The binder covered a largely helical surface on region 4 of sigma-70 from Pseudobacteriovorax antillogorgiicola, where hydrophobic patches were interspersed with charged side chains. The structures and outcomes here all came from a model's predictions, and none was measured in a lab.

Target sequence: MQAETSPTKDPGQVAFFVGNLCQEADLIYRFGYALTLSEVGAAKLVMETYRSLIGQLDRLLASSSQDIRLELAKAAWHIFQSWNETFEETDSLVLDFLHSLTIDIRIVLTLVDALGFSPEETAQILELKDVELRRYLAEGRKQMIGFDS

Starting binder, a 66-residue minibinder: SRREEIEEAFKRYKRGEISDVQLVRAIFPVLFSKYDLHSEDDDPEERERKRRLMKRLRKLLSDEYQ

Here is the predicted structure of the unmutated complex.
Amino acid sequence: MQAETSPTKDPGQVAFFVGNLCQEADLIYRFGYALTLSEVGAAKLVMETYRSLIGQLDRLLASSSQDIRLELAKAAWHIFQSWNETFEETDSLVLDFLHSLTIDIRIVLTLVDALGFSPEETAQILELKDVELRRYLAEGRKQMIGFDS
Amino acid sequence: SRREEIEEAFKRYKRGEISDVQLVRAIFPVLFSKYDLHSEDDDPEERERKRRLMKRLRKLLSDEYQ
């Protein structure tokens, strides 16, 4: 006799789903850090992004991990664009390099080369044309190659 | 160490063993890893701030998802 699948309110299933969805928080934390150069900004982006998607949790449950990552990144980008705050920066060698990049280049380099989005996915997230995205990516890689010189 | 990994990647690049893209993908995540939610290099205060963030997130989702 097979036990039937429980509805979405089964405590074990809820914990499993919440756990899986929370695993993607690192993506948004790292993206938020690239955007704001601030742990406070990164943490705020995580919470606001997930809060903005609460009405869509059932749909996200039915989505692939990569689609969830794409949806989170799109939501985070739109939320960041609505902010008019500045954030206190933390000092580090990594922060010096990130500061040397204009924000457009920093964002594209981060999404593609640190967070693993394809160039096509990155263009979708940022609503950029392919030519602009390729130019930013090439420039970011060029600057990274010269970082330790 | 992170510094050693980055130095080794540049050595391979200068020897022609890896491409521009391979170099960037070898070094950029290493530079960025300090800012992971689960970085082993966090001091105790950083680690605690990140733990509290994840606790808040789990509570948010659990409360709303039921």

The binder's helix 2 lay across the target's L98, D113 and M144, while helix 3 ran from the target's Y29 past M47 and Y50 to V14. A loop joined the two, and helix 1 reached the target's I145. Each mutant was made from, and compared with, the best design so far, which I call the template.

## Mutant 1: position 56

R to M at position 56, in helix 3, left predicted affinity about the same. Both side chains rested against the target's M47, so that contact probably needed only a nonpolar stretch, which arginine's stem also supplies. The starting design remained the template.

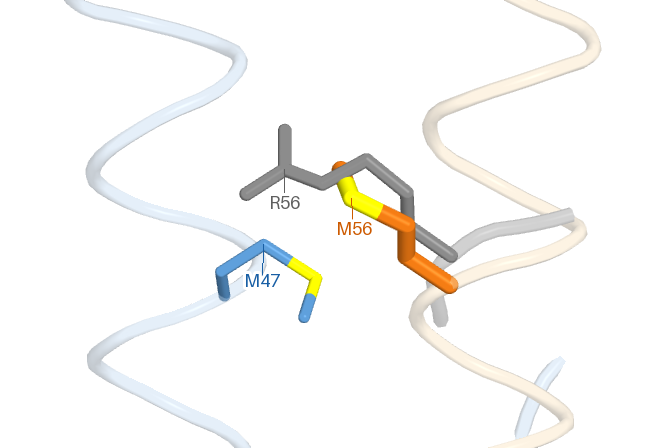
R to M at position 56 beside the target's M47, with the old side chain in gray, the new one in orange and target residues in blue. The close-ups each come from a single predicted structure, whose polar contacts are dashed; only those that persist from model to model count as bonds in the text.

## Mutant 2: positions 28 and 57

With F to I at position 28 and L to M at position 57, the binder was predicted to bind worse. In helix 2, the shorter, branched isoleucine kept the target's D113, A114 and M144 but lost L98, L109 and T110. In helix 3, methionine traded the target's M47 for A25. Reduced reach at 28 was a plausible cause, though the changes were not separated. Neither was kept.

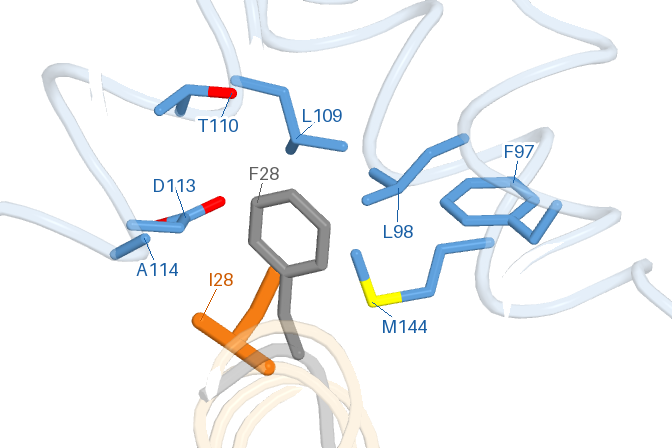
F to I at position 28, with the target's L98, L109, T110, D113, A114 and M144.

## Mutant 3: position 37

L to E at position 37 ranked about level with the template and was not adopted. This loop leucine had touched the target's A25, D26 and Y29, with a backbone hydrogen bond to D26. Glutamate gave those up and put a like charge near D26. That so little followed suggested the loop contributed little.

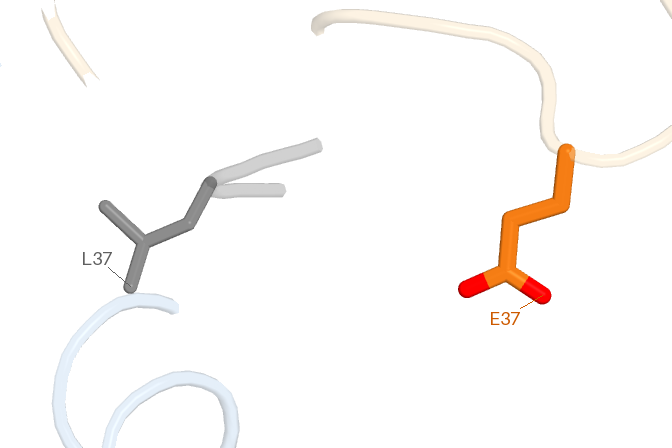
L to E at position 37, with the old binder laid onto the new pose and no target residue close enough to draw.

## Mutant 4: position 64

Predicted affinity hardly moved with E to D at position 64, near the end of helix 3. The shorter acid still reached the target's I54. A salt bridge appeared far away, between the binder's K14 and the target's D148, without evident benefit. The template stayed.

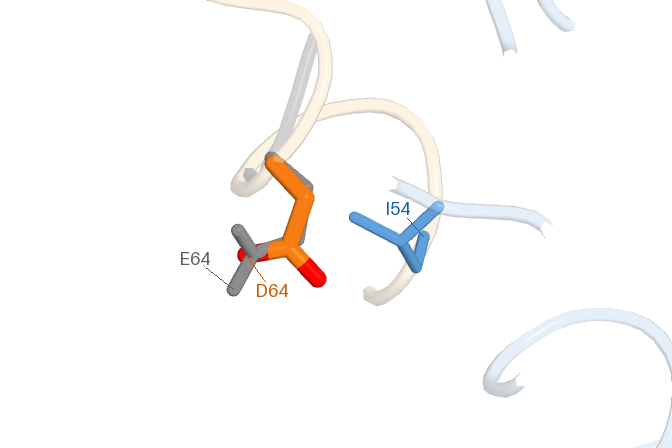
E to D at position 64, next to the target's I54.

## Mutant 5: position 49

R to Y at position 49, in helix 3, was predicted to bind about as well as the template. A salt bridge to the target's E39 gave way to contact with its A43. Either the two were worth about the same or neither mattered much, and arginine was retained.

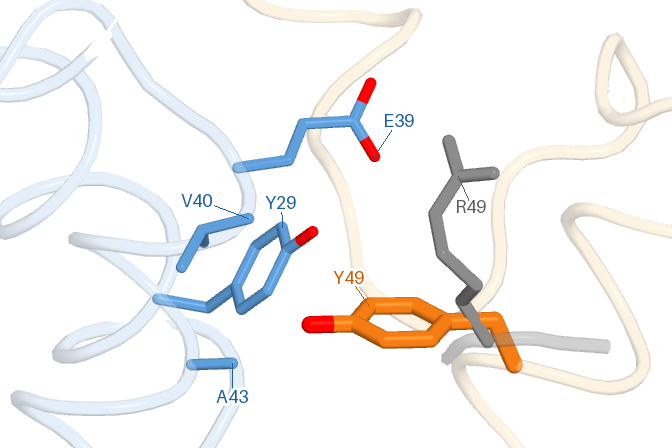
R to Y at position 49, with the target's Y29, E39, V40 and A43.

## Mutant 6: positions 54 and 58

Predicted affinity fell with M to A at position 54 and R to A at position 58, both in helix 3. Methionine had lain against the target's A25, and arginine against its V18. A54 made no lasting contact, and A58 only grazed the target's V18 and C22. The small methyl groups probably left this patch poorly covered, and the pair was dropped.

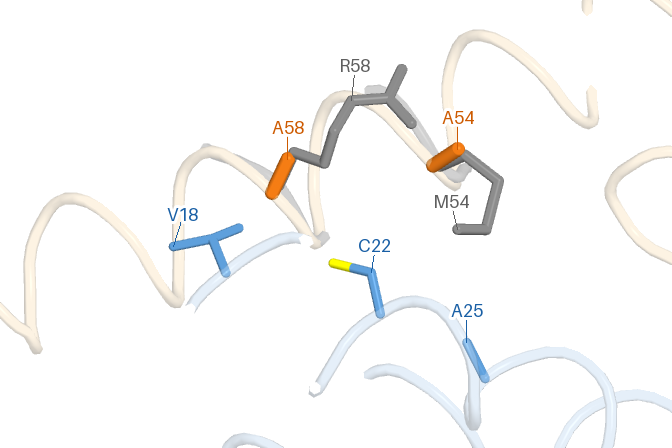
M to A at position 54 and R to A at position 58, with the target's V18, C22 and A25.

## Mutant 7: positions 37 and 57

L to S at position 37 together with L to Y at position 57 ranked far worse and was discarded. The model could not place this binder reliably, so new contacts could not be read. Since the loop had already tolerated losing its leucine, I suspected position 57, where a bulky, polar-tipped ring may not have fitted among the target's C22, M47 and Y50.

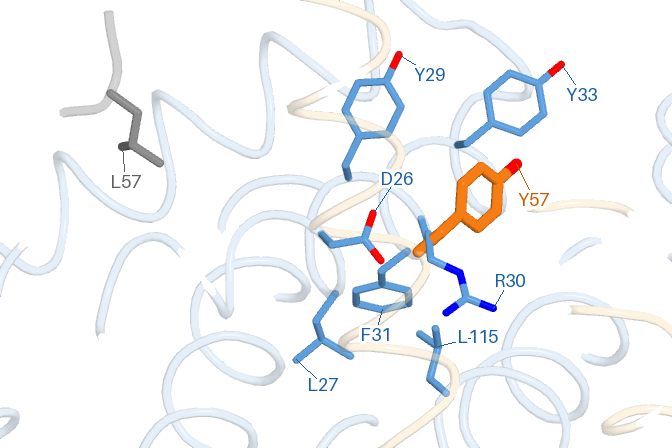
L to Y at position 57, with the mutant laid onto the earlier design's pose near the target's D26, Y29, R30 and Y33.

## Mutant 8: position 61

On its own, L to K at position 61 was predicted to destabilize the complex severely, and the binder's placement again became uncertain. This helix 3 leucine had nestled against the target's V18, Y50 and L57. Burying a charge among such hydrophobic neighbors is costly, which was the likely explanation. Leucine stayed.

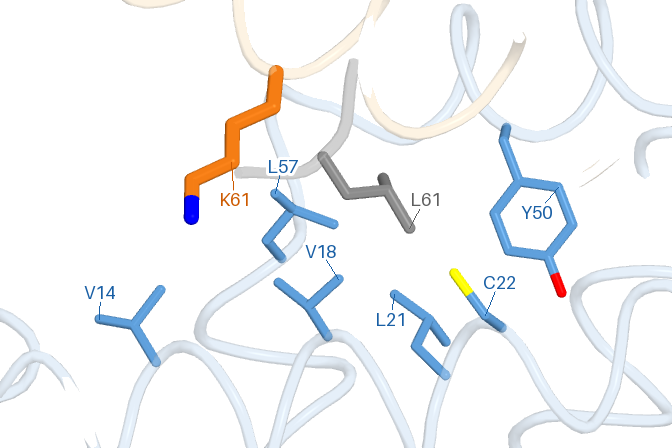
L to K at position 61, with the mutant laid onto the earlier design's pose near the target's V18, Y50 and L57.

## Mutant 9: positions 28 and 37

F to Y at position 28 plus L to F at position 37 made little difference to predicted affinity. Tyrosine kept most of the old contacts, lost the target's D113, and formed hydrogen bonds to its T110 and the backbone of its R106. In the loop, F37 found no consistent partner. The new bonds may only have repaid the cost of burying a hydroxyl, or offset the loop's loss. The template was unchanged.

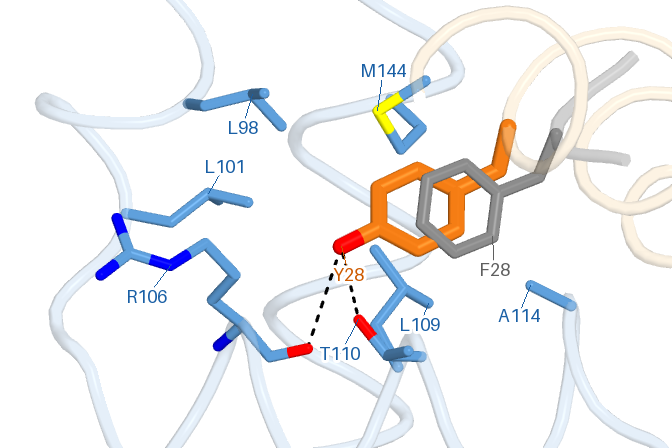
F to Y at position 28, with the target's L98, R106, L109, T110, A114 and M144.

## Mutant 10: positions 24 and 54

The mutant with V to E at position 24 and M to Y at position 54 had lower predicted affinity and was set aside. In helix 2, valine had sat against the target's D113, R141 and M144, whereas glutamate only brushed D113, a fellow acid. The binder's Y13, D20 and L23 also left the target's I145. In helix 3, Y54 touched the target's C22 instead of A25. Glutamate looked the poorer fit, but either change could have contributed.

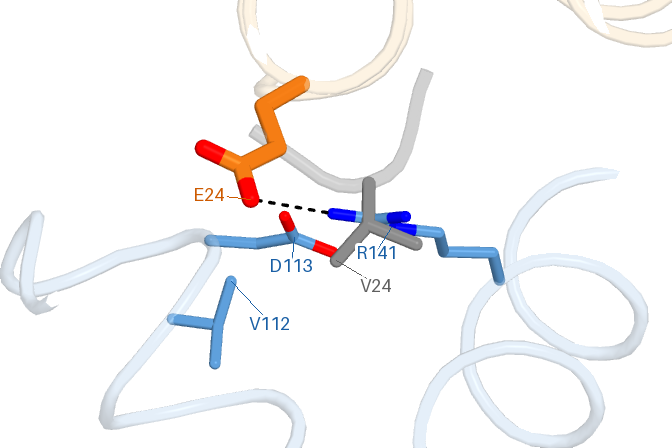
V to E at position 24, with the old binder laid onto the new pose near the target's V112, D113 and R141.

## Mutant 11: positions 10 and 35

Predicted affinity rose with F to K at position 10 and Y to L at position 35. In helix 1, lysine gave up phenylalanine's contact with the target's I145. At the end of helix 2, leucine still met the target's Y33 and V94 but lacked tyrosine's hydrogen bonds to Y33 and S92. These losses did not explain the gain, and neither change could be credited alone. Both went into the new template.

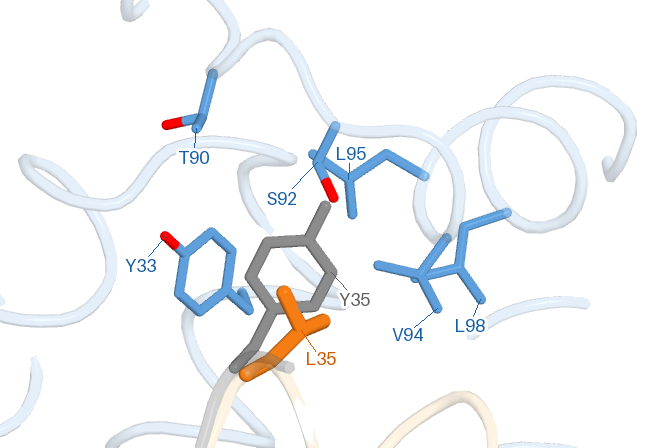
Y to L at position 35, with the target's Y33, S92, V94 and L95.

## Mutant 12: positions 58 and 65

R to A at position 58 with Y to F at position 65 ranked alongside the new template and was not carried forward. A58 again only skimmed the target's V18 and C22. Near the binder's C terminus, F65 kept tyrosine's contacts with the target's K9, V14, F17, L57 and L61 and added V18, so the hydroxyl seemed dispensable. The result also hinted that position 54 had caused mutant 6's decline, unless F65 compensated here.

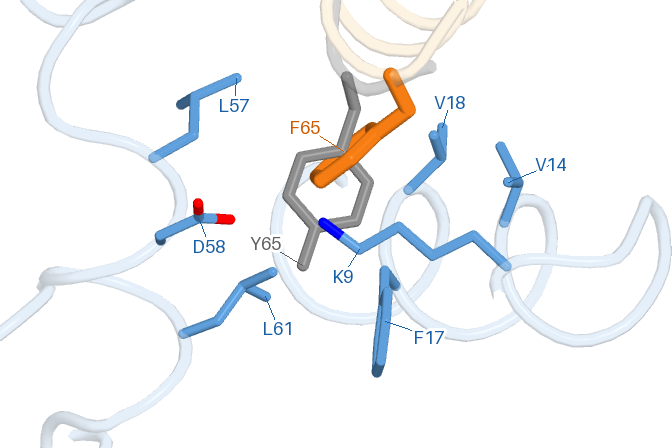
Y to F at position 65, with the target's K9, V14, F17, V18, L57 and L61.

## Mutant 13: positions 35 and 56

Combining L to F at position 35 and R to K at position 56 left predicted affinity essentially level. F35 kept the target's Y33 and V94 and added L95, while K56 leaned on the target's M47 as arginine had. Both sites apparently tolerated these similar side chains, and the template stood.

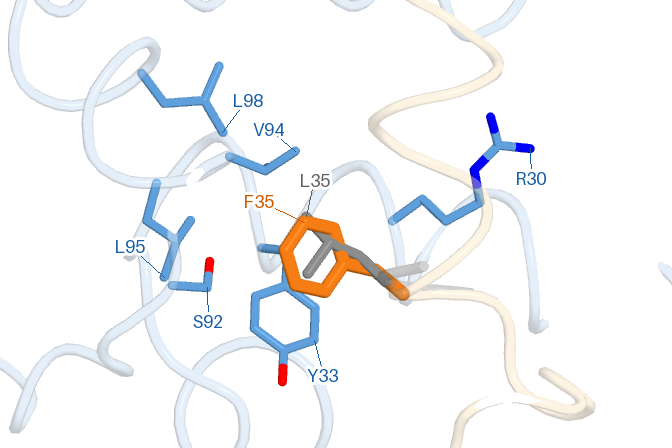
L to F at position 35, with the target's R30, Y33, V94 and L95.

## Mutant 14: position 28

F to M at position 28 was predicted to bind far better. Methionine kept the target's F97, L109, D113, A114 and M144 while releasing L98 and T110. Farther along helix 2, the binder's L35 gained the target's Y29, R30 and E39. A long, flexible side chain may have let the helix settle in a way that rigid rings and the shorter isoleucine did not. This mutant became the template.

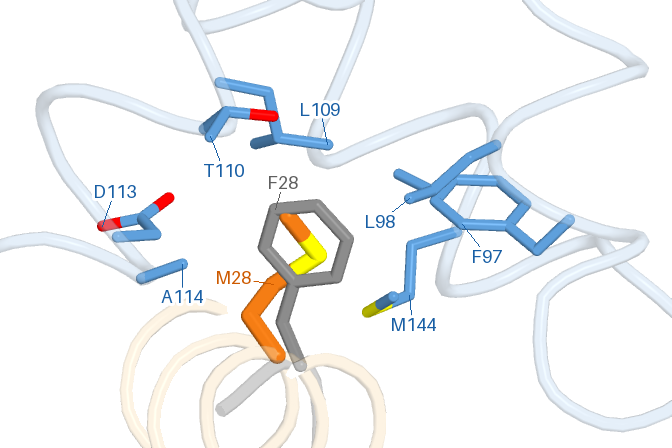
F to M at position 28, with the target's F97, L98, L109, T110, D113, A114 and M144.

## Mutant 15: position 25

Predicted affinity fell sharply with R to Y at position 25, in helix 2. Arginine had formed a salt bridge with the target's D113, despite the like charge of its R141 nearby. Neutral tyrosine scarcely reached D113, and the binder's V21 and M28 lost the target's R141 and L109, respectively. The salt bridge probably anchored this stretch, and arginine stayed.

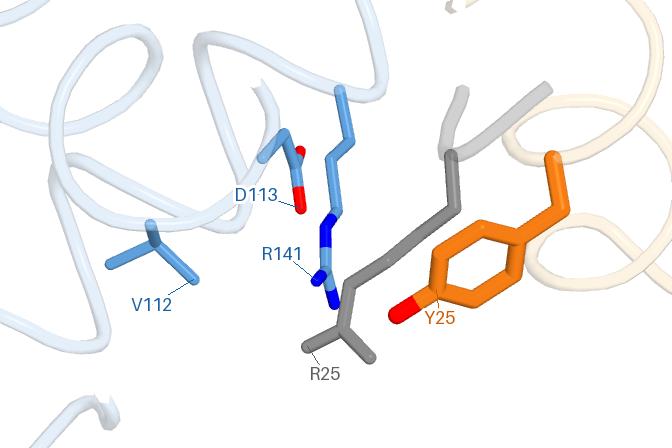
R to Y at position 25, with the target's V112, D113 and R141.

## Mutant 16: position 50

K to F at position 50, in helix 3, ranked much worse and was not kept. Lysine had only lightly touched the target's Y29 and E39. Phenylalanine pressed against its D26 and Y29, while the binder's L35 lost the target's E39 and L95. The contacts did not clearly explain so large a drop, though lysine's charge may have suited these acidic surroundings.

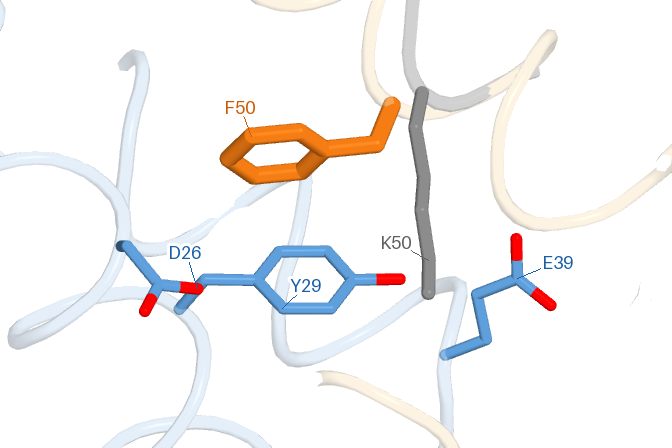
K to F at position 50, with the target's D26, Y29 and E39.

## Mutant 17: position 24

With V to W at position 24, predicted affinity was far lower. Tryptophan met the same target residues as valine: D113, R141, M144 and I145. However, the binder's Y13 and D20 lost the target's I145, and its V21 lost R141, suggesting that the large ring pushed neighbors away. Valine was retained.

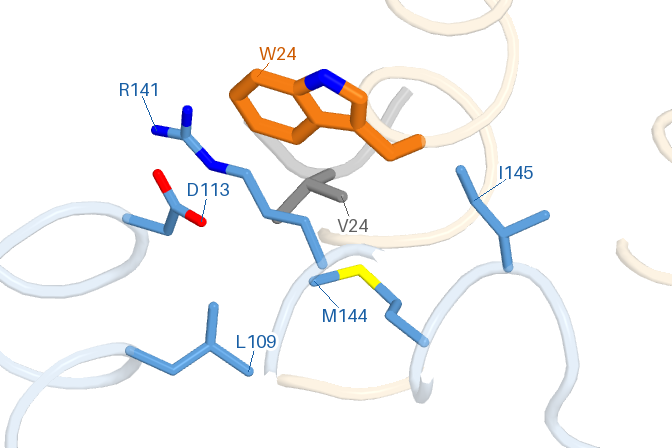
V to W at position 24, with the target's L109, D113, R141, M144 and I145.

## The final design

The best design overall was mutant 14, carrying F to K at position 10, F to M at position 28 and Y to L at position 35. It was predicted to bind far better than the start, with a confidently modelled interface.

Final sequence: SRREEIEEAKKRYKRGEISDVQLVRAIMPVLFSKLDLHSEDDDPEERERKRRLMKRLRKLLSDEYQ

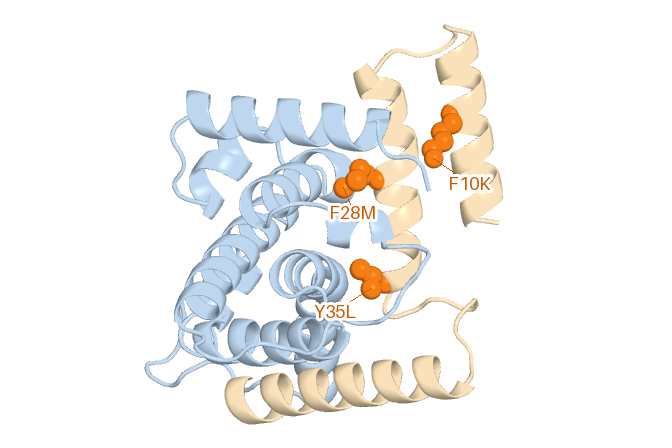
The final complex, with the target in pale blue, the binder in pale orange and side chains that differ from the start as orange spheres.

In the binder's helix 2, the predictions favored a compact hydrophobic residue at 24, arginine at 25 to pair with the target's D113, and flexible methionine at 28 against its L109, A114 and M144. Leucine or phenylalanine served at 35. In helix 3, they favored lysine at 50 and leucine at 61 and, less certainly because the changes came in pairs, methionine at 54 and leucine at 57. Positions 37, 49, 56 and 64 tolerated the replacements tried, and either aromatic ring served at 65.

The predictions argued against bulk, and probably an acid, at 24, against tyrosine at 25 and phenylalanine at 50, and against a buried charge at 61. Overall, they favored well-fitted hydrophobic side chains on both helices, supported by a positive charge at the target's D113.